# Substitutions in a minibinder against a peptidase inhibitor of family I36

The target is a family I36 peptidase inhibitor from Actinomycetes.

Target sequence: MFSKTARLAAALSLTAAATVTATGTAAAQTYCQDIGNGNFCMSVDGSGEGESLVTLSYRKYDGDPVTVRLAWWYYAGDTSYSAWLPAAAGDWIFFYDKAAPSCLYGKMDVQGGPTYYLDGNPICPG

Starting binder sequence: MLTIEIDVEPNAKIKSVSLYKGNELLETVKDLEADEDGRLIVVFTDVDDVSSGDGITVKIRFEDDN

A model of the two together, with the target as the first chain:
């Protein structure tokens, strides 16, 4: 089973009254980690020149409600965080941000619980 | 105005979609339904622009069928 289970919605940062859908000209690679009660995913959409769109997401399928935040950073850089948000079964949270054309790392913090680091190497544009 | 498009299950019923910038809730749109192709289009009318700076967060809550 491919493509059907790895399908992720894409949305870009928008400027005034414009609609932009991030259907990358090169297939944006999305890296996902099954954390038992849901999926934590990250992608970096960009040409490798200019600004990249960072997307982190968490889709929670079961388990008790928790409060989470999604985060990314450059190598040795400060962490960029989403809001802390409640996540209950049936919730799907997306954090969108803009980044320089560089390789990025990602995580999800659970308030009062574990931190999930995206497995593998950094995710790079291009 | 901000429009986002999200792929979900066909004809999925969505209880709400909330938009945050940084820690601030900007708008919630309620009672949406994806089309038969699984496309969910959400329009946030009270948002002028997603200015530079803080990232944005979208939270989708699916309708509880049970």
């Amino acid at each position: 089973m491919f493509s059907k289970t790895a399908r992720l919605a894409a949305a870009l940062s928008l400027t005034a009254a414009a609609t932009v859908t991030a259907t990358g000209t090169a297939a944006a690679q999305t890296y996902c980690q099954d954390i038992g009660n849901g999926n934590f995913c990250m992608s970096v959409d960009g040409s490798g020149e200019g600004e990249s769109l960072v997307t982190l997401s968490y889709r929670k399928y079961d388990g008790d409600p928790v409060t989470v935040r999604l985060a990314w950073w450059y190598y040795a850089g400060d962490t960029s965080y989403s809001a802390w948000l409640p996540a209950a079964a049936g919730d799907w949270i997306f954090f969108y941000d803009k980044a320089a054309p560089s390789c990025l790392y990602g995580k999800m913090d659970v308030q009062g619980g574990p931190t999930y680091y995206l497995d593998g190497n950094p995710i790079c544009p291009g | 105005m901000l429009t986002i498009e999200i792929d979900v299950e066909p004809n999925a019923k969505i209880k709400s979609v909330s938009l945050y910038k940084g820690n601030e809730l900007l708008e919630t749109v309620k009672d949406l339904e994806a089309d038969e192709d699984g496309r969910l289009i959400v329009v946030f009318t009270d948002v002028d622009d997603v200015s530079s700076g803080d990232g944005i967060t979208v939270k989708i809550r699916f309708e509880d069928d049970n």

All structures and outcomes described here are computational predictions, and none has been tested experimentally.

## Gly55Tyr/Lys59Tyr

In terms of predicted binding, Gly55Tyr/Lys59Tyr is a large step backward from the starting design. On the binder's fifth strand, Lys59 forms a salt bridge with target Asp91, which tyrosine replaces with a hydrogen bond. Tyr55, in the preceding loop, rests against target Phe95 and Asp97, but the binder shifts and its Val58 leaves target Tyr96. The lost charge pair may contribute, although neither substitution is tested alone.

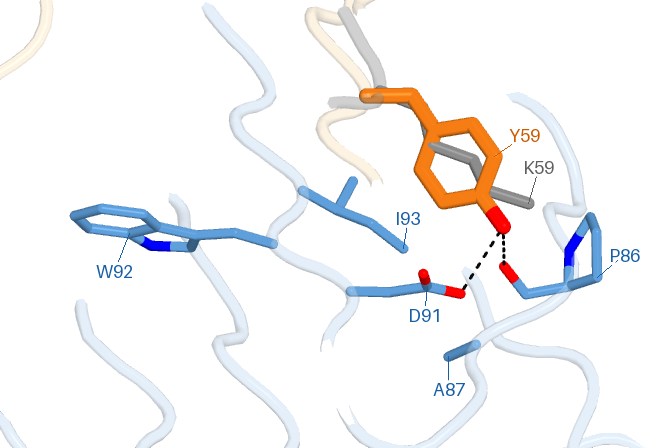
Lys59Tyr near target Pro86, Asp91 and Ile93, with the old side chain gray, the new one orange and target residues blue. These views use one predicted model apiece and draw its polar contacts as dashes; only those that persist from model to model count as bonds in the text.

## Glu9Asp/Gly22Asp

Given Glu9Asp/Gly22Asp, binding is expected to diminish. The binder's loop residue Glu9 pairs with target Arg59, whereas aspartate, one methylene shorter, makes no lasting contact, perhaps for lack of reach. Asp22 also gives up glycine's faint contact with target Ala83.

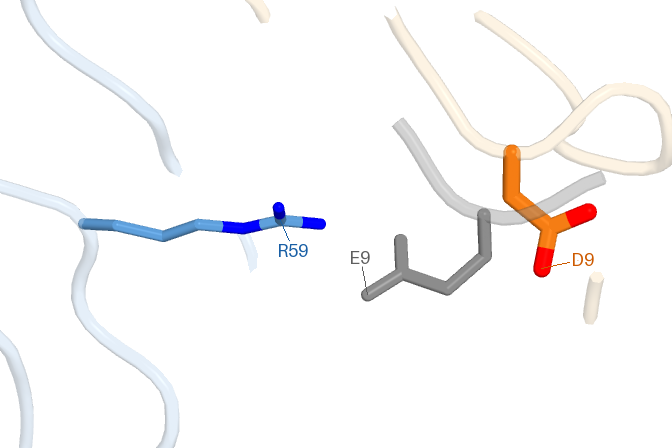
Glu9Asp beside target Arg59.

## Val50Gln/Arg61Phe

Relative to the starting design, Val50Gln/Arg61Phe is predicted to be highly detrimental to binding. Arg61, on the binder's fifth strand, forms another salt bridge with target Asp91, which the uncharged phenylalanine only grazes. The neighboring Phe62 loses its backbone hydrogen bond to target Gly90, and Gln50 drops a marginal loop contact with target Leu14.

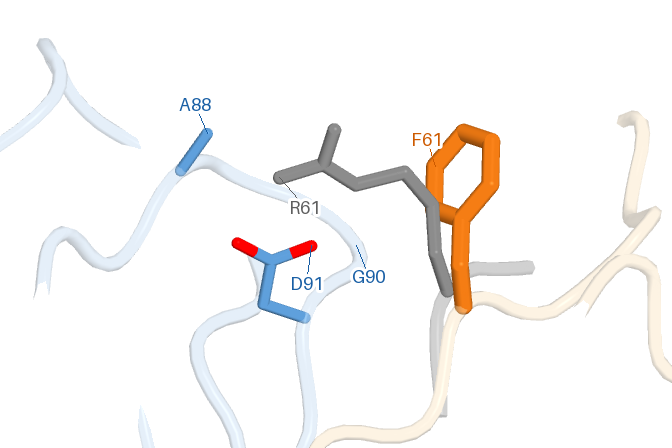
Arg61Phe near target Ala88, Gly90 and Asp91.

## Thr3Ile/Ile60Asn

Once Thr3Ile/Ile60Asn is in the sequence, predicted affinity is much lower. Asn60 keeps the fifth strand's backbone pairing with target Trp92 and adds a hydrogen bond, but loses isoleucine's contact with target Phe94. A polar amide probably suits these aromatic surroundings poorly. Ile3, on the first strand, newly meets target Leu12.

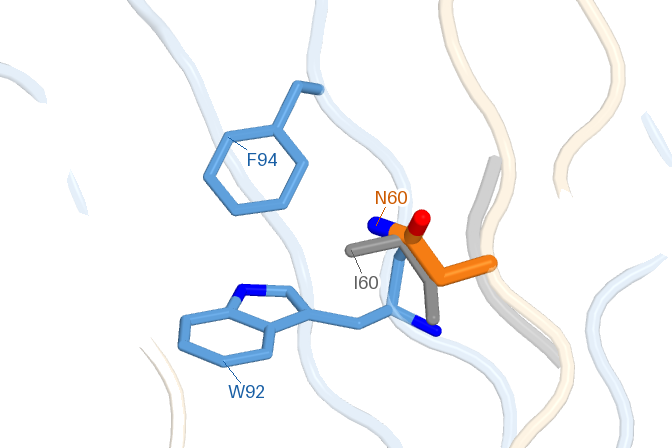
Ile60Asn beside target Trp92 and Phe94.

## Asp49Ile/Gly55Asn

For binding, Asp49Ile/Gly55Asn is predicted to be neither a gain nor a loss. Asn55 lies against target Phe95 and Asp97, which glycine only brushes, while Ile49 loses a faint loop contact with target Leu14. Added contact at position 55 does not appear to guarantee a benefit.

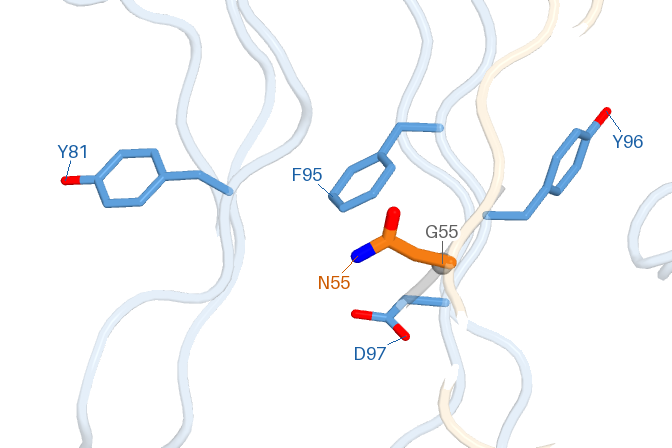
Gly55Asn near target Phe95, Tyr96 and Asp97.

## Gly55Ala/Asp65Asn

With Gly55Ala/Asp65Asn, binding is expected to improve. Alanine's methyl group settles against target Phe95 and Asp97, Asn65 lightly contacts target Ala89 and Gly90, and binder Ser52 gains a backbone hydrogen bond to target Lys98. Tyrosine and asparagine at position 55 reach the same partners, so a benefit might come from alanine's compactness or from removing the negative charge at 65. Both substitutions are carried forward in what is now the best design so far.

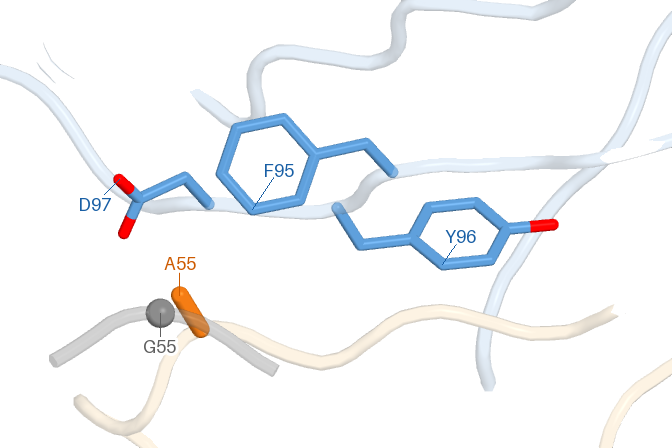
Gly55Ala near target Phe95, Tyr96 and Asp97.

## Ile56Met/Arg61Met

Ile56Met/Arg61Met is predicted to be strongly detrimental relative to the best design so far. Met56, on the fifth strand, retains backbone pairing with target Tyr96 but loses the packing against it. Met61, like Phe61, forfeits the salt bridge to target Asp91, and the bond from binder Phe62 to target Gly90 again disappears. This recurrence suggests that Arg61 helps secure the strand's end.

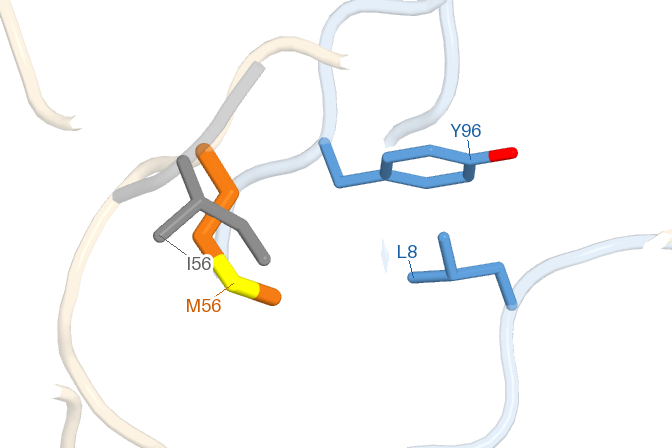
Ile56Met near target Leu8 and Tyr96, with the old binder laid onto the new pose.

## Ile56Val/Ile60Leu

Once Ile56Val/Ile60Leu is introduced, predicted affinity is higher. Val56 preserves both backbone pairing and packing with target Tyr96. Leu60 keeps its backbone bond to target Trp92 but lacks isoleucine's packing against Trp92 and Phe94. As the binder repositions, its Lys59 replaces Thr57 against target Leu85, and Ser52 releases target Lys98. These contacts do not readily explain the gain. Both substitutions join the best design so far.

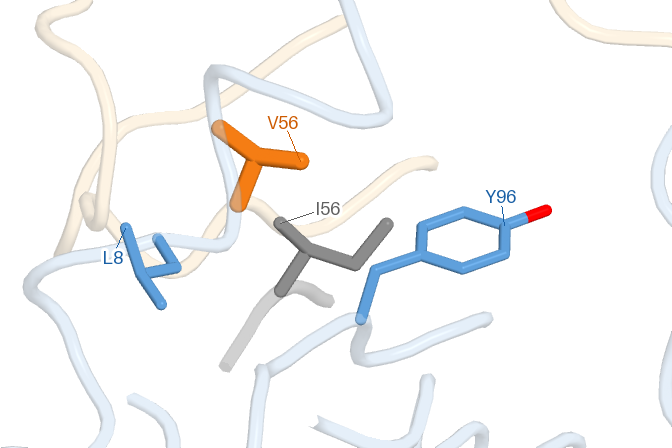
Ile56Val near target Leu8 and Tyr96.

## Ser52Tyr/Phe62Asp

In terms of modelled binding, Ser52Tyr/Phe62Asp is a step backward from the best design so far. Phe62, on the fifth strand, lies against target Arg59 and Trp92. Aspartate keeps the backbone bond to target Gly90 but loses those contacts, and forms no salt bridge with the arginine. Tyr52 adds a loop contact with target Lys98.

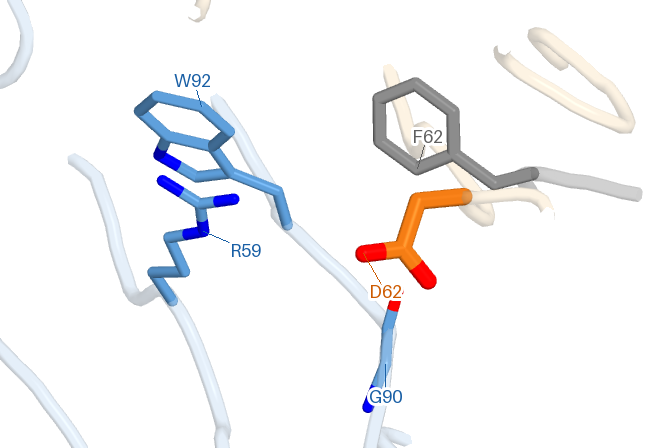
Phe62Asp with target Arg59, Gly90 and Trp92.

## Val47Ala/Phe62Asp

Given Val47Ala/Phe62Asp, binding is expected to diminish. Binder loop position 47 has no persistent target contact with either residue, while Asp62 again loses target Arg59 and Trp92. Declines with two different partners implicate Phe62Asp, plausibly because a small carboxylate cannot replace a broad aromatic face.

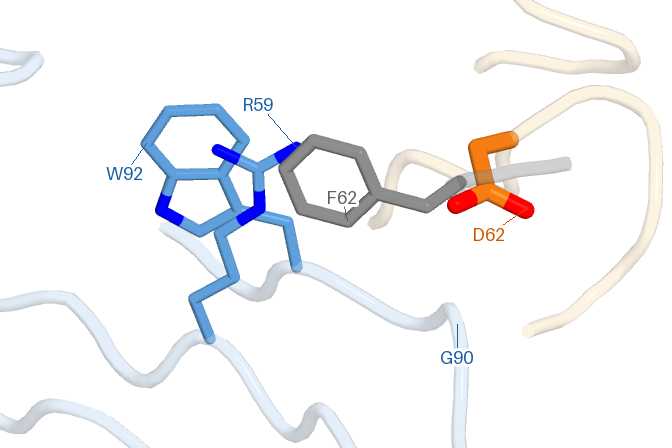
Phe62Asp near target Arg59, Gly90 and Trp92.

## Ile4Thr/Ile41Thr

Relative to the best design so far, Ile4Thr/Ile41Thr is likely neutral for predicted binding. On the first strand, Thr4 exchanges isoleucine's packing against target Tyr96 for a hydrogen bond, which may compensate. Position 41, on the fourth strand, stays out of sustained contact.

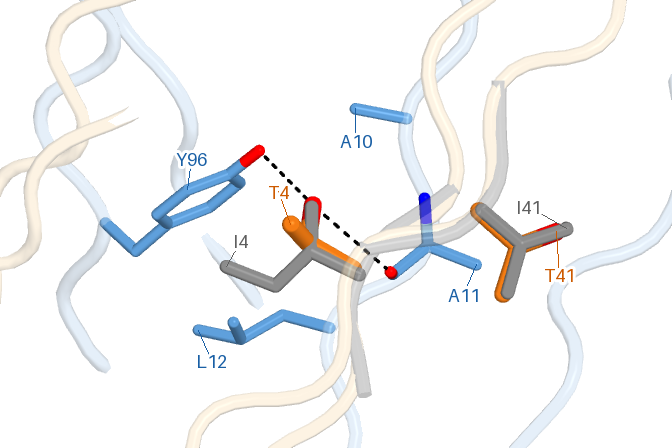
Ile4Thr/Ile41Thr with target Ala10, Ala11, Leu12 and Tyr96, the old binder laid onto the new pose.

## Leu2Tyr/Ile6Ala

With Leu2Tyr/Ile6Ala in the sequence, predicted affinity is lower. Both positions belong to the first strand. Ile6 rests on target Phe94, which alanine seems too short to reach, and Tyr2 merely skims target Ala18. Lost hydrophobic contact is a plausible cause, though the binder also moves.

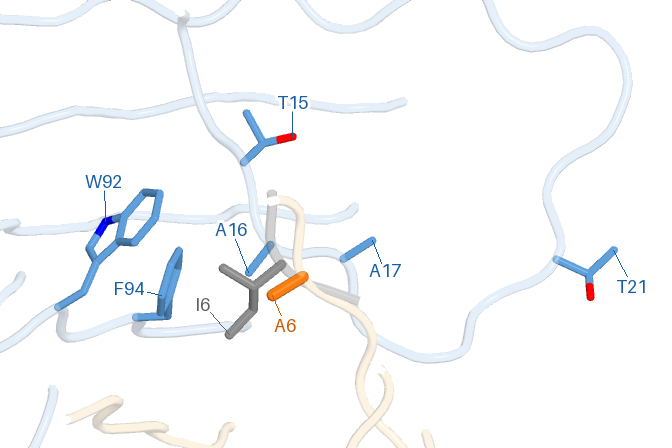
Ile6Ala near target Trp92 and Phe94.

## Leu2Tyr/Leu60Arg

For predicted binding, Leu2Tyr/Leu60Arg is a major setback from the best design so far. Tyr2 makes no stable target contact. Arg60 keeps the backbone pairing and reaches target Phe94, but binder Ile6 loses that ring and binder Phe62 leaves target Arg59. A long, charged side chain here may unsettle the surrounding packing.

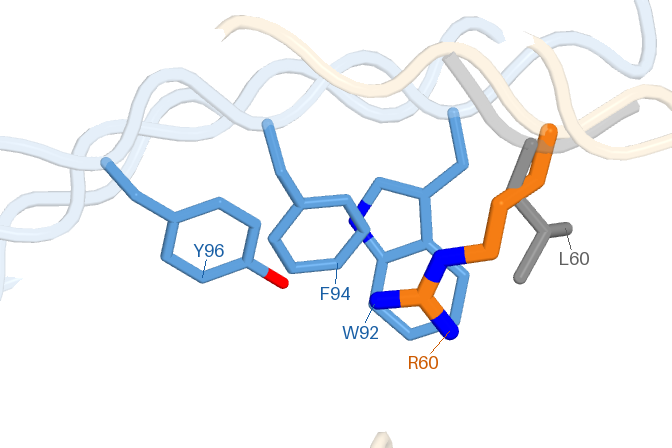
Leu60Arg near target Trp92, Phe94 and Tyr96, with the old binder laid onto the new pose.

## Val50Met/Leu60Tyr

Given Val50Met/Leu60Tyr, weaker binding is expected. Loop position 50 remains out of regular contact. Tyr60 preserves the backbone bond to target Trp92 and meets target Phe94, so reaching that ring is evidently insufficient. Together with the asparagine and arginine mutants, this suggests a preference for a medium-sized aliphatic residue.

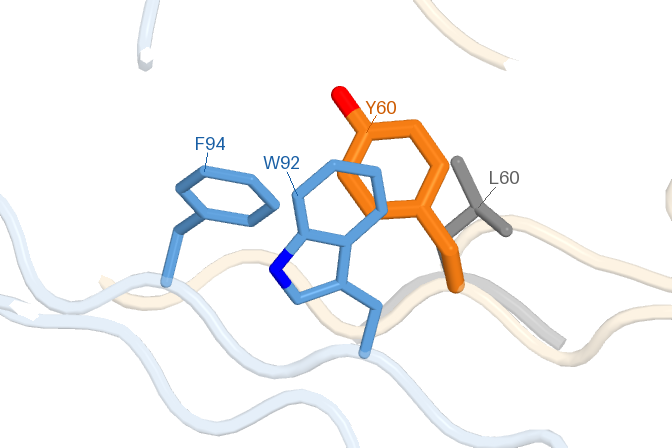
Leu60Tyr beside target Trp92 and Phe94.

## Asn23Gln/Ser52Asp

Asn23Gln/Ser52Asp is predicted to be neutral for binding relative to the best design so far. Gln23 contacts target Ala83 more fully and hydrogen-bonds to the backbone of target Trp84, while Asp52 forms a salt bridge with target Lys98. These loop interactions may only repay the cost of displacing water from polar groups.

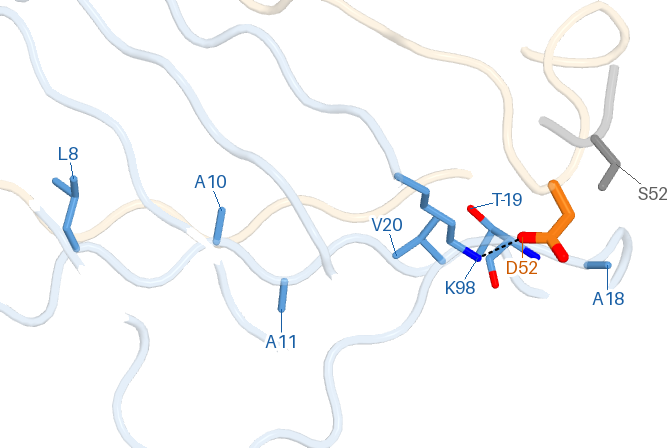
Ser52Asp near target Lys98, Ala18 and Thr19.

## Met1Gln/Tyr20Phe

Once Met1Gln/Tyr20Phe is introduced, predicted affinity is essentially unchanged. Either residue at the binder's amino terminus only grazes target Leu14. On the second strand, Phe20 meets target Leu85 as tyrosine does, suggesting that the hydroxyl is dispensable.

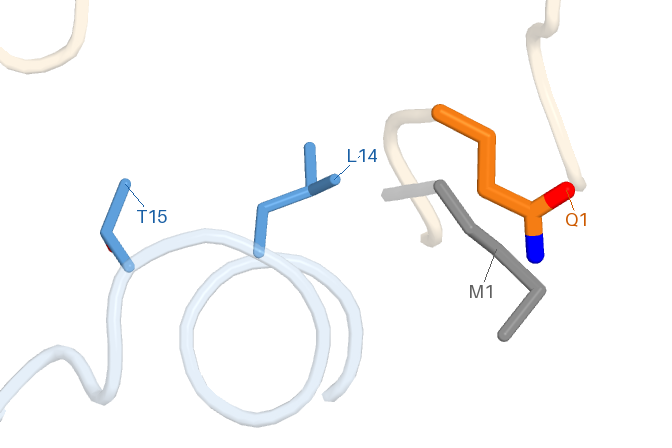
Met1Gln near target Leu14 and Thr15.

## The resulting design

The best design overall carries Gly55Ala/Ile56Val/Ile60Leu/Asp65Asn. It is predicted to bind better than the starting design, and its interface is modelled with confidence.

Final binder sequence: MLTIEIDVEPNAKIKSVSLYKGNELLETVKDLEADEDGRLIVVFTDVDDVSSGDAVTVKLRFEDNN

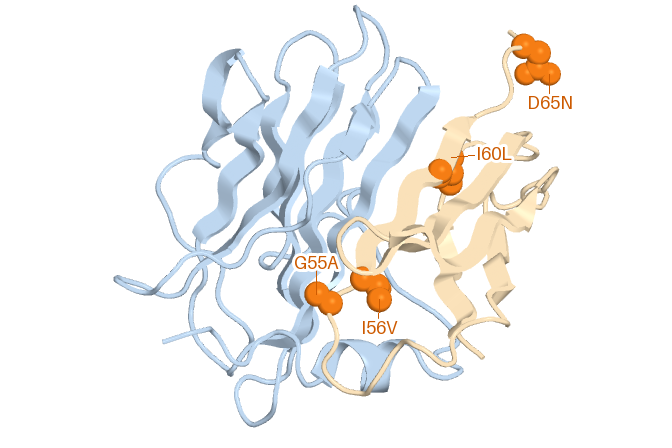
The whole final complex, with the target pale blue, the binder pale orange and side chains that differ from the start as orange spheres.

## What the target asks of a binder

The predictions favor a strand whose backbone, at binder positions 56, 58, 60 and 62, pairs with target Tyr96, Phe94, Trp92 and Gly90. Its preferred side chains are branched and aliphatic at 56, 58 and 60, and aromatic at 62. Binder Ile4, Ile6 and Val8 also cover the target's aromatic row, and a ring at position 20 meets target Leu85. The favored charges are Lys59 and Arg61 facing target Asp91, and Glu9 facing target Arg59. Alanine at 55 is favored in combination with Asn65.

Because substitutions come in pairs, individual preferences remain inferences. The predictions argue against removing those salt bridges, shortening Ile6, placing aspartate at 62, or putting polar, charged or bulky residues at 60. Additional polar contacts from loop positions 23 and 52 bring no predicted advantage.